# Mutating a minibinder against plasmid maintenance system killer

Target, a bacterial plasmid maintenance system killer protein: MIVSFRHKGLAKLFASGSSPKVAPALHNRCLRILDALDAASAPGGMNFPGFDFHALNGFNPTRYTVHVNGPWCITFEFEGENAARVDLEQYH

Starting 93-residue binder: EEKVISSKFKATFKDEDGNLHELTIVSRFDPKKNANTAVAVLREKNDPSKFLQVWLEKDPKTGKVSVEEEIKGGLSPSAILLFFFLLYLYLFR

Predicted complex (target, then binder):
């Protein structure tokens, strides 16, 4: 389950279904990713077609990424069975 | 108090061929929209590339359900049947 967020707008989106800090076009896709993340008990539980799930290099603890839309990704870590420090980021 | 209510259900079951499957359902009620949504994920334990994912939104006024599914691999028909049976029981409990 998700236990913490880095991105406060994403946390609000997850808790309330809307967020002024997240573009409306991203809301449904982000919510689907977040609900799938809350359903996961391990990082590999996010490995769905279209998510482009993979680990990011150079992080300790390991951070993972899932593609939202365009340049946007949701990133996170796992602490046991819990997803932590969930963030919404642009890639370069 | 505006509270999005979510719940999680987990189950493990064997299909007719004895293959173990894991089912997880995360459901969400959004009081602002007065709507229920759910994601349900079924994975074969020994081959997680075999999965079924279902996204649901139920309109509580009309009962209309929007469904989006994604399946990969050759999940057995008995696993799929039991998945939808358990999903139905969970959503209408």
């Amino acid at each position: 389950m998700i236990v913490s967020f880095r991105h406060k707008g994403l946390a609000k989106l997850f808790a309330s279904g809307s967020s002024p800090k997240v573009a409306p076009a991203l809301h449904n896709r982000c919510l689907r990713i977040l609900d799938a993340l809350d359903a996961a008990s391990a990082p590999g539980g996010m490995n769905f077609p279209g998510f482009d799930f993979h680990a990011l290099n150079g992080f300790n603890p390991t951070r993972y990424t899932v593609h939202v839309n365009g340049p946007w990704c949701i990133t996170f870590e796992f602490e046991g069975e819990n997803a932590a420090r969930v963030d919404l980021e642009q890639y370069h | 108090e505006e509270k999005v209510i979510s719940s999680k259900f987990k189950a493990t079951f064997k299909d007719e061929d004895g293959n173990l499957h894991e089912l997880t359902i995360v459901s969400r009620f959004d009081p602002k929209k007065n709507a229920n949504t759910a994601v349900a994920v079924l994975r074969e334990k020994n081959d997680p590339s075999k999965f079924l994912q279902v996204w649901l939104e139920k309109d509580p006024k009309t009962g209309k359900v929007s469904v989006e599914e994604e399946i990969k691999g050759g999940l057995s028909p008995s696993a799929i049947l039991l998945f939808f049976f358990l999903l139905y029981l969970y959503l209408f409990r």

The binder lays a five-stranded sheet across the target helix bearing Arg32, Asp35, Asp38 and Ala39, also reaching target Phe14, Ala15, Phe48 and Pro49. Structures here are modeled, so every binding effect is a prediction rather than a measurement. Each design mutates the incumbent, the best binder so far.

## Design 1

Val26→Ile changes a contact with target Asp38 and Ala39, while Glu68→Arg replaces target Arg32's salt-bridge partner. With both in place, predicted binding is weaker than for the starting binder. No reliable pose emerges, though repulsion between the arginines is plausible.

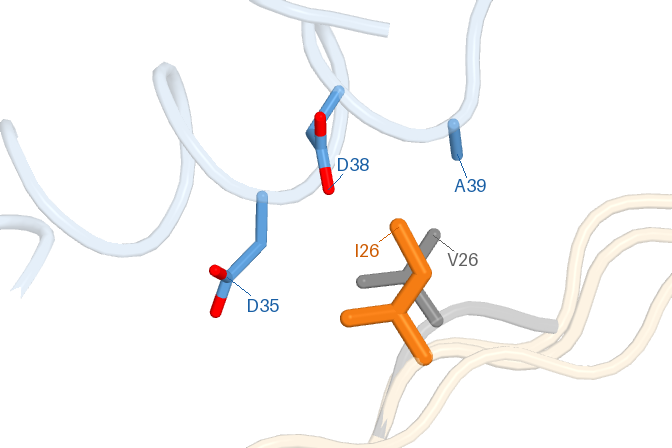
Val26→Ile (old side chain gray, new orange) near target Asp35, Asp38 and Ala39 (blue). The close-ups each come from a single predicted structure, whose polar contacts are dashed; the text goes by what most predictions agree on, which may be fewer bonds.

## Design 2

Val4→Glu alters a loop touching target Ala15, and Trp55→Phe shrinks the ring against target Arg32. Computationally, this binder compares very unfavorably with the incumbent. Its placement is uncertain, but either mutation could sacrifice useful nonpolar contact.

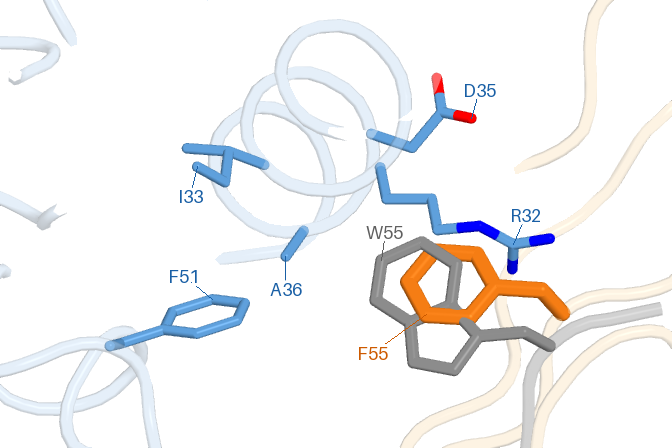
Trp55→Phe near target Arg32, Ala36 and Phe51.

## Design 3

Lys8→Tyr replaces a first-strand residue hydrogen-bonded to target Asp38's backbone. The variant is predicted to bind about as strongly, and the incumbent stays. In a shifted pose, tyrosine also hydrogen-bonds to Asp38, perhaps standing in for lysine.

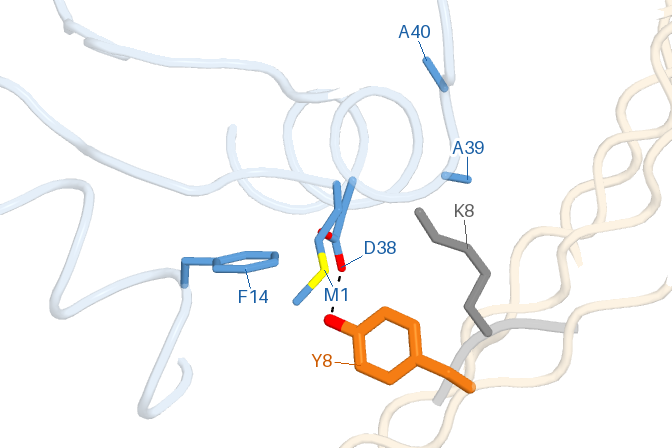
Lys8→Tyr near target Met1, Asp38 and Ala39.

## Design 4

Ser6→Arg lengthens a first-strand residue with no lasting contact, and Val39→Ala trims a third-strand residue against target Asp35. Together they improve predicted binding, giving a new incumbent.

The binder shifts, its Arg6 meeting target Phe14 and forming a salt bridge with Asp38, while the alanine still touches Asp35. Added positive charge likely suits this acidic patch, though the mutations' shares are unresolved here.

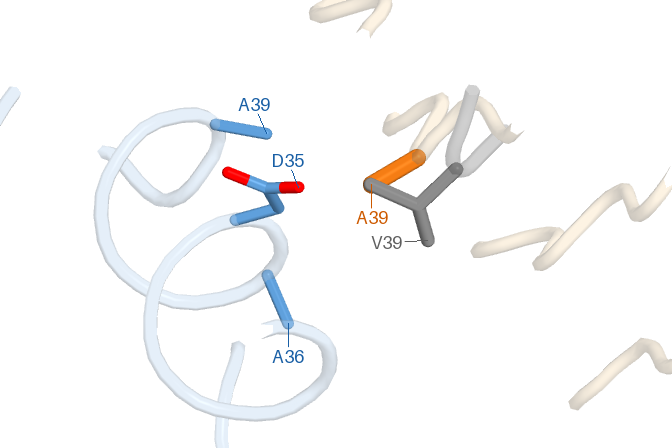
Val39→Ala near target Asp35, Ala36 and Ala39.

## Design 5

Arg28→Lys alters a second-strand link to target Asp35 and Phe14's backbone, and Lys45→Ile replaces a loop residue paired with target Glu81. The modeled variant engages the target far less strongly than the incumbent.

Binder Lys28 keeps the salt bridge but misses the backbone, and Ile45 finds no steady partner. Either loss could matter.

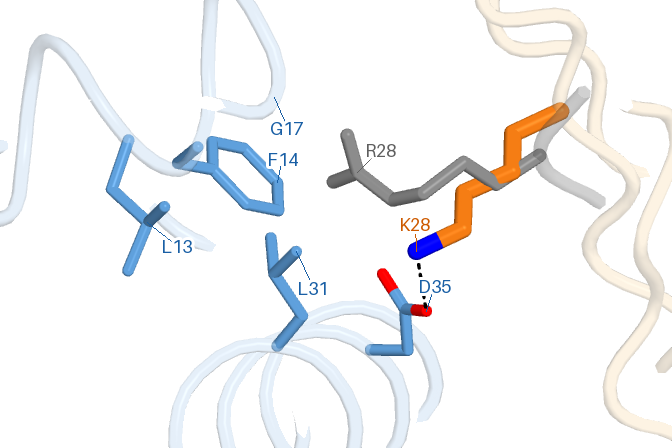
Arg28→Lys near target Phe14, Leu31 and Asp35.

## Design 6

Thr24→Ile changes a second-strand contact with target Ala39, and Lys33→Arg a loop residue bonded to target Gly17's backbone. The predicted interface is less stable. Isoleucine keeps its partner, while arginine hydrogen-bonds to target Asn28 instead. These contacts offer no clear explanation.

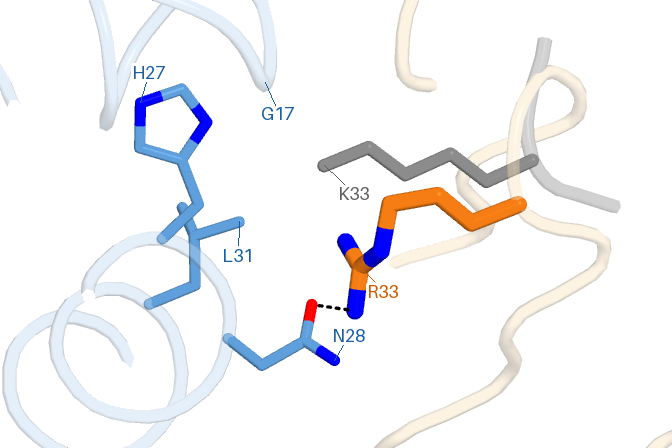
Lys33→Arg near target Gly17 and Asn28.

## Design 7

Glu22→Leu removes a negative charge near target Glu81, while Arg28→Asn shortens the link to target Phe14 and Asp35. With both in place, predicted binding is much weaker. There is no dependable pose, but losing arginine's reach and charge may outweigh any relief from repulsion.

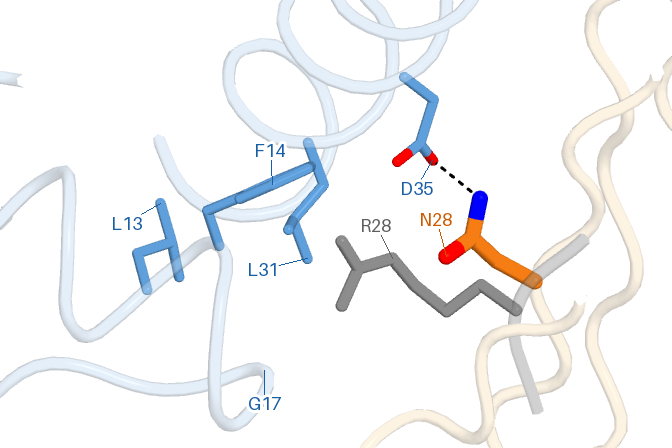
Arg28→Asn near target Phe14, Leu31 and Asp35.

## Design 8

Arg6→Met neutralizes the residue spanning target Phe14 and Asp38. Computationally, this binder fares far worse than the incumbent. Methionine only grazes target Phe14 and Ala15, the pose moves, and binder Lys8 loses its bond to the target backbone. Length without charge appears insufficient.

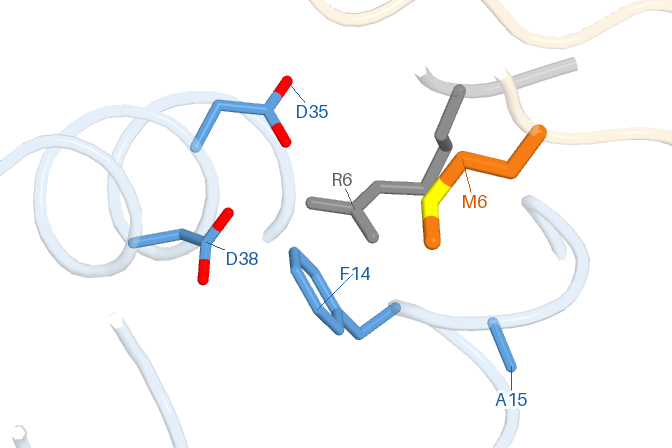
Arg6→Met near target Phe14, Ala15 and Asp38.

## Design 9

Lys8→Leu replaces a residue holding target Asp38 by hydrogen bond and salt bridge, and Ala39→Thr enlarges one against target Asp35. The variant is expected to bind less strongly.

Leucine merely brushes target Met1, and threonine scarcely meets Asp35. A looser hold on both aspartates is a possible cause.

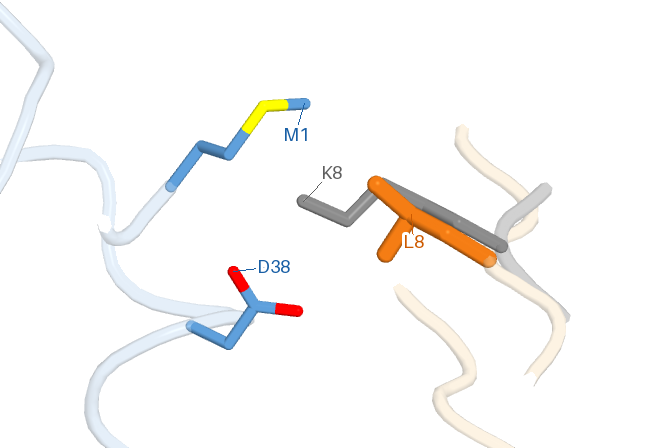
Lys8→Leu near target Met1 and Asp38.

## Design 10

Lys8→Val replaces the same partner of target Asp38, while Gln53→Ala shortens a fourth-strand residue against target Phe48. Introduced together, they improve computed binding and are carried forward.

Valine rests against target Met1, and alanine still meets Phe48. A methyl group may suit that aromatic ring better than a flexible amide, but this comparison cannot separate the mutations.

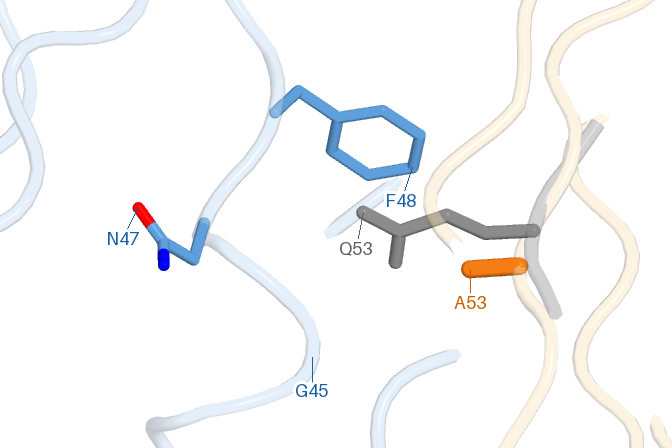
Gln53→Ala near target Gly45, Asn47 and Phe48.

## Design 11

Arg28→Asn changes the residue contacting target Phe14, Leu31 and Asp35, and Lys33→Leu one now bonded to target Asn28. The modeled variant engages the target much less strongly than the incumbent.

The pose shifts, and neither replacement holds a contact. Every design lacking binder Arg28 has fared badly, suggesting it matters, although each carries a second mutation.

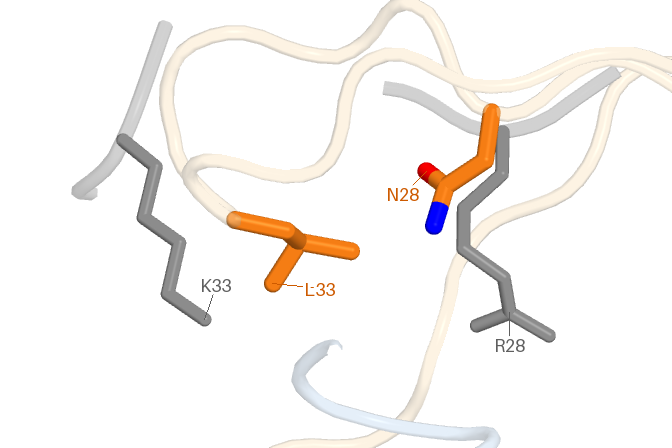
Arg28→Asn and Lys33→Leu, with the old binder overlaid on the new pose and no target residue close enough to draw.

## Design 12

Ala39→Ser adds a hydroxyl where the binder meets target Asp35. The predicted interface is far less stable. Serine hardly reaches Asp35, and binder Val26 slips off target Asp38 and Ala39. Burying a hydroxyl without a partner may be costly, which would also fit the earlier threonine.

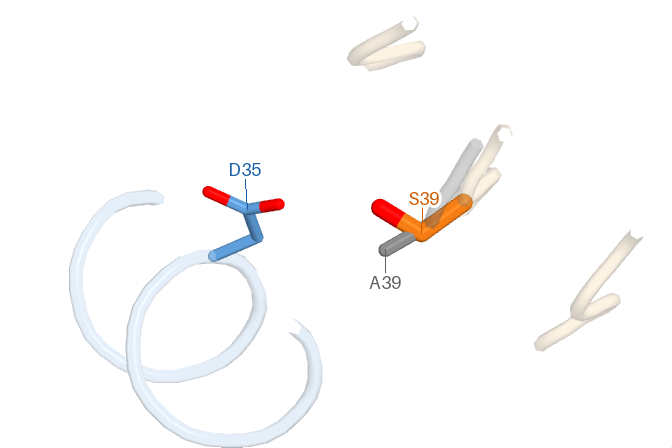
Ala39→Ser near target Asp35, with the old binder overlaid on the new pose.

## Design 13

Val8→Lys restores the original residue where valine touches target Met1. With it in place, predicted binding is stronger, and this becomes the incumbent.

Lysine regains both bonds to target Asp38, the likely benefit. As the pose adjusts, binder Glu1 pairs with target Lys12, and binder Val4 forms a backbone hydrogen bond with target Ala15. Only Gln53→Ala separates this binder from design 4, so that mutation is favorable by itself.

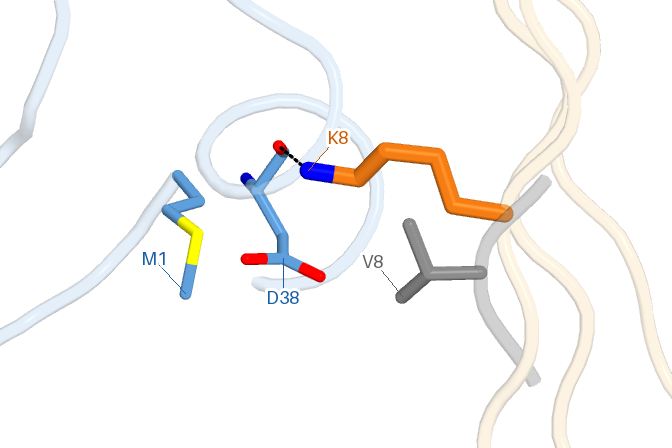
Val8→Lys near target Met1 and Asp38.

## Design 14

Val4→Lys alters the loop contact with target Ala15 and Ser16, while Glu68→Arg reverses a charge now just skimming target Arg32. Computationally, this binder compares very poorly with the incumbent.

Neither new residue engages steadily, and binder Glu1 loses target Lys12. Release of the binder's N-terminal segment may contribute.

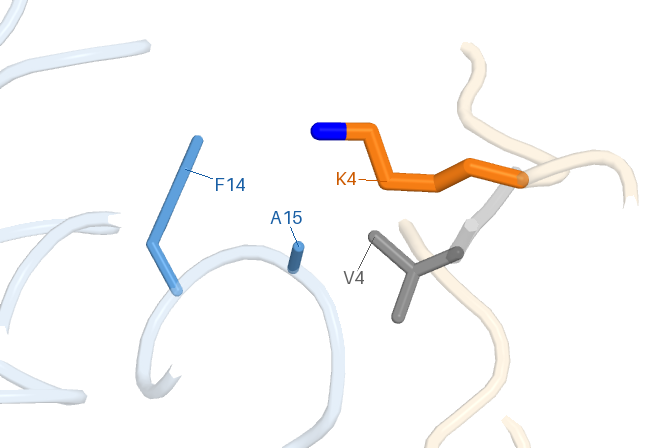
Val4→Lys near target Phe14 and Ala15, with the old binder overlaid on the new pose.

## Design 15

Lys8→Leu, this time alone, replaces the restored partner of target Asp38. The variant is predicted to bind far less strongly. Leucine makes only glancing contact with target Met1, and the shifted binder sheds N-terminal contacts. Lysine and tyrosine can hydrogen-bond to Asp38, while leucine and valine side chains cannot, plausibly explaining the pattern.

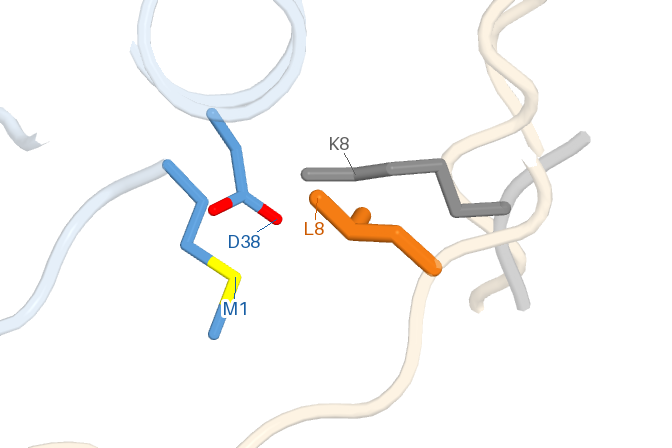
Lys8→Leu near target Met1 and Asp38.

## Design 16

Thr37→Val swaps hydroxyl for methyl on a third-strand residue lightly touching target Asp35. It has essentially no effect on predicted binding and is not kept. Valine makes no persistent contact, suggesting a peripheral position.

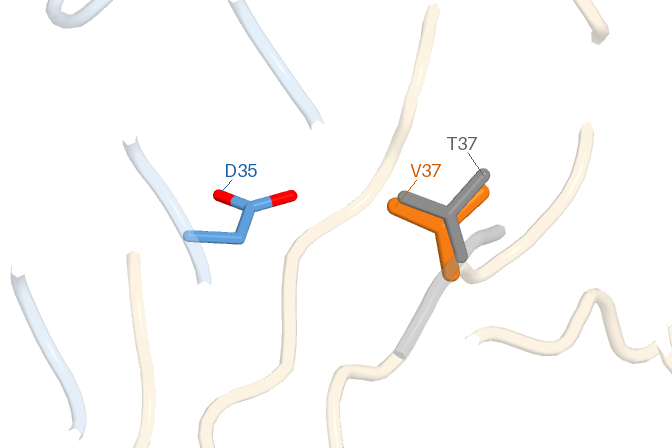
Thr37→Val near target Asp35.

## Design 17

Phe51→Tyr adds a hydroxyl to the fourth-strand ring lying against target Phe48 and Pro49. The modeled variant engages the target far more weakly than the incumbent. The pose moves, leaving tyrosine only grazing target Asn47. This nonpolar patch seems to accommodate the hydroxyl poorly.

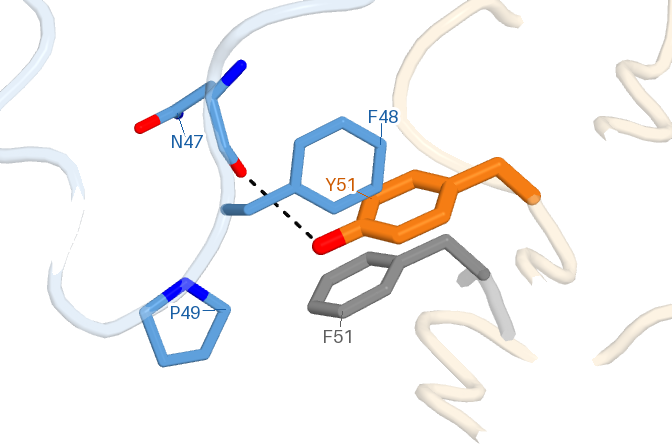
Binder Phe51→Tyr near target Asn47, Phe48 and Pro49.

## Design 18

Lys32→Gly and Lys33→Thr replace loop residues hydrogen-bonded to the backbones of target Ser16 and Gly17, respectively. The predicted interface is much less stable. Both contacts vanish and the binder shifts. Shorter reach, lost charge or glycine's flexibility could each contribute.

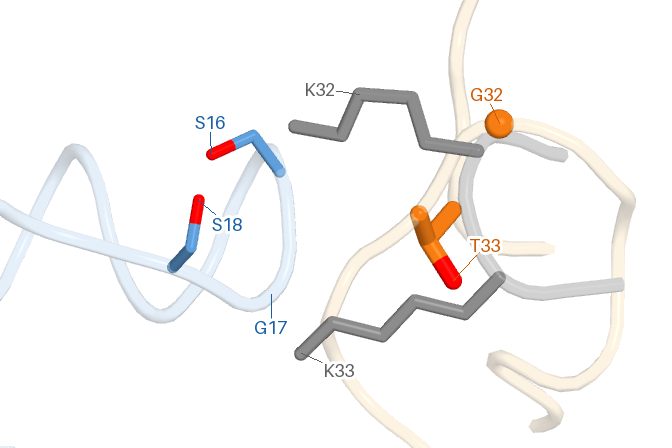
Lys32→Gly and Lys33→Thr near target Ser16, Gly17 and Ser18.

## What the predictions favor

The best binder is design 13, carrying Ser6→Arg, Val39→Ala and Gln53→Ala. Its interface is confidently modeled, and its predicted binding is far better than at the start.

Final sequence: EEKVIRSKFKATFKDEDGNLHELTIVSRFDPKKNANTAAAVLREKNDPSKFLAVWLEKDPKTGKVSVEEEIKGGLSPSAILLFFFLLYLYLFR

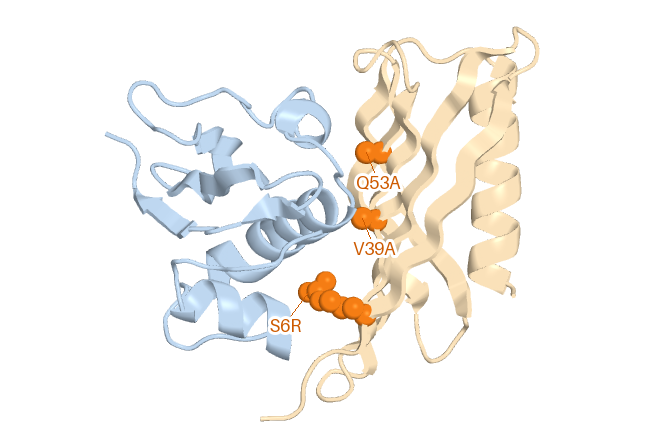
The final complex, with target pale blue, binder pale orange and side chains differing from the start as orange spheres.

The predictions favor long, positive side chains around target Asp35 and Asp38. Single mutations support binder Arg6 and Lys8, while the evidence for Arg28 comes from paired changes. Alongside them, binder position 39 suits a small nonpolar residue.

Target Phe48 and Pro49 favor a nonpolar face, supplied by binder Phe51, Ala53 and the untested Ile71. Nearby, binder Trp55 covers target Arg32, and the binder's untested Glu69 pairs with target Arg29 and Arg32. Binder Val4, Lys32 and Lys33 hold the target backbone from Ala15 to Gly17. Like Trp55, they appear worth keeping, though none was changed alone.

The clearest things to avoid are aliphatic replacements at binder positions 6 and 8 and added hydroxyls at 39 and 51.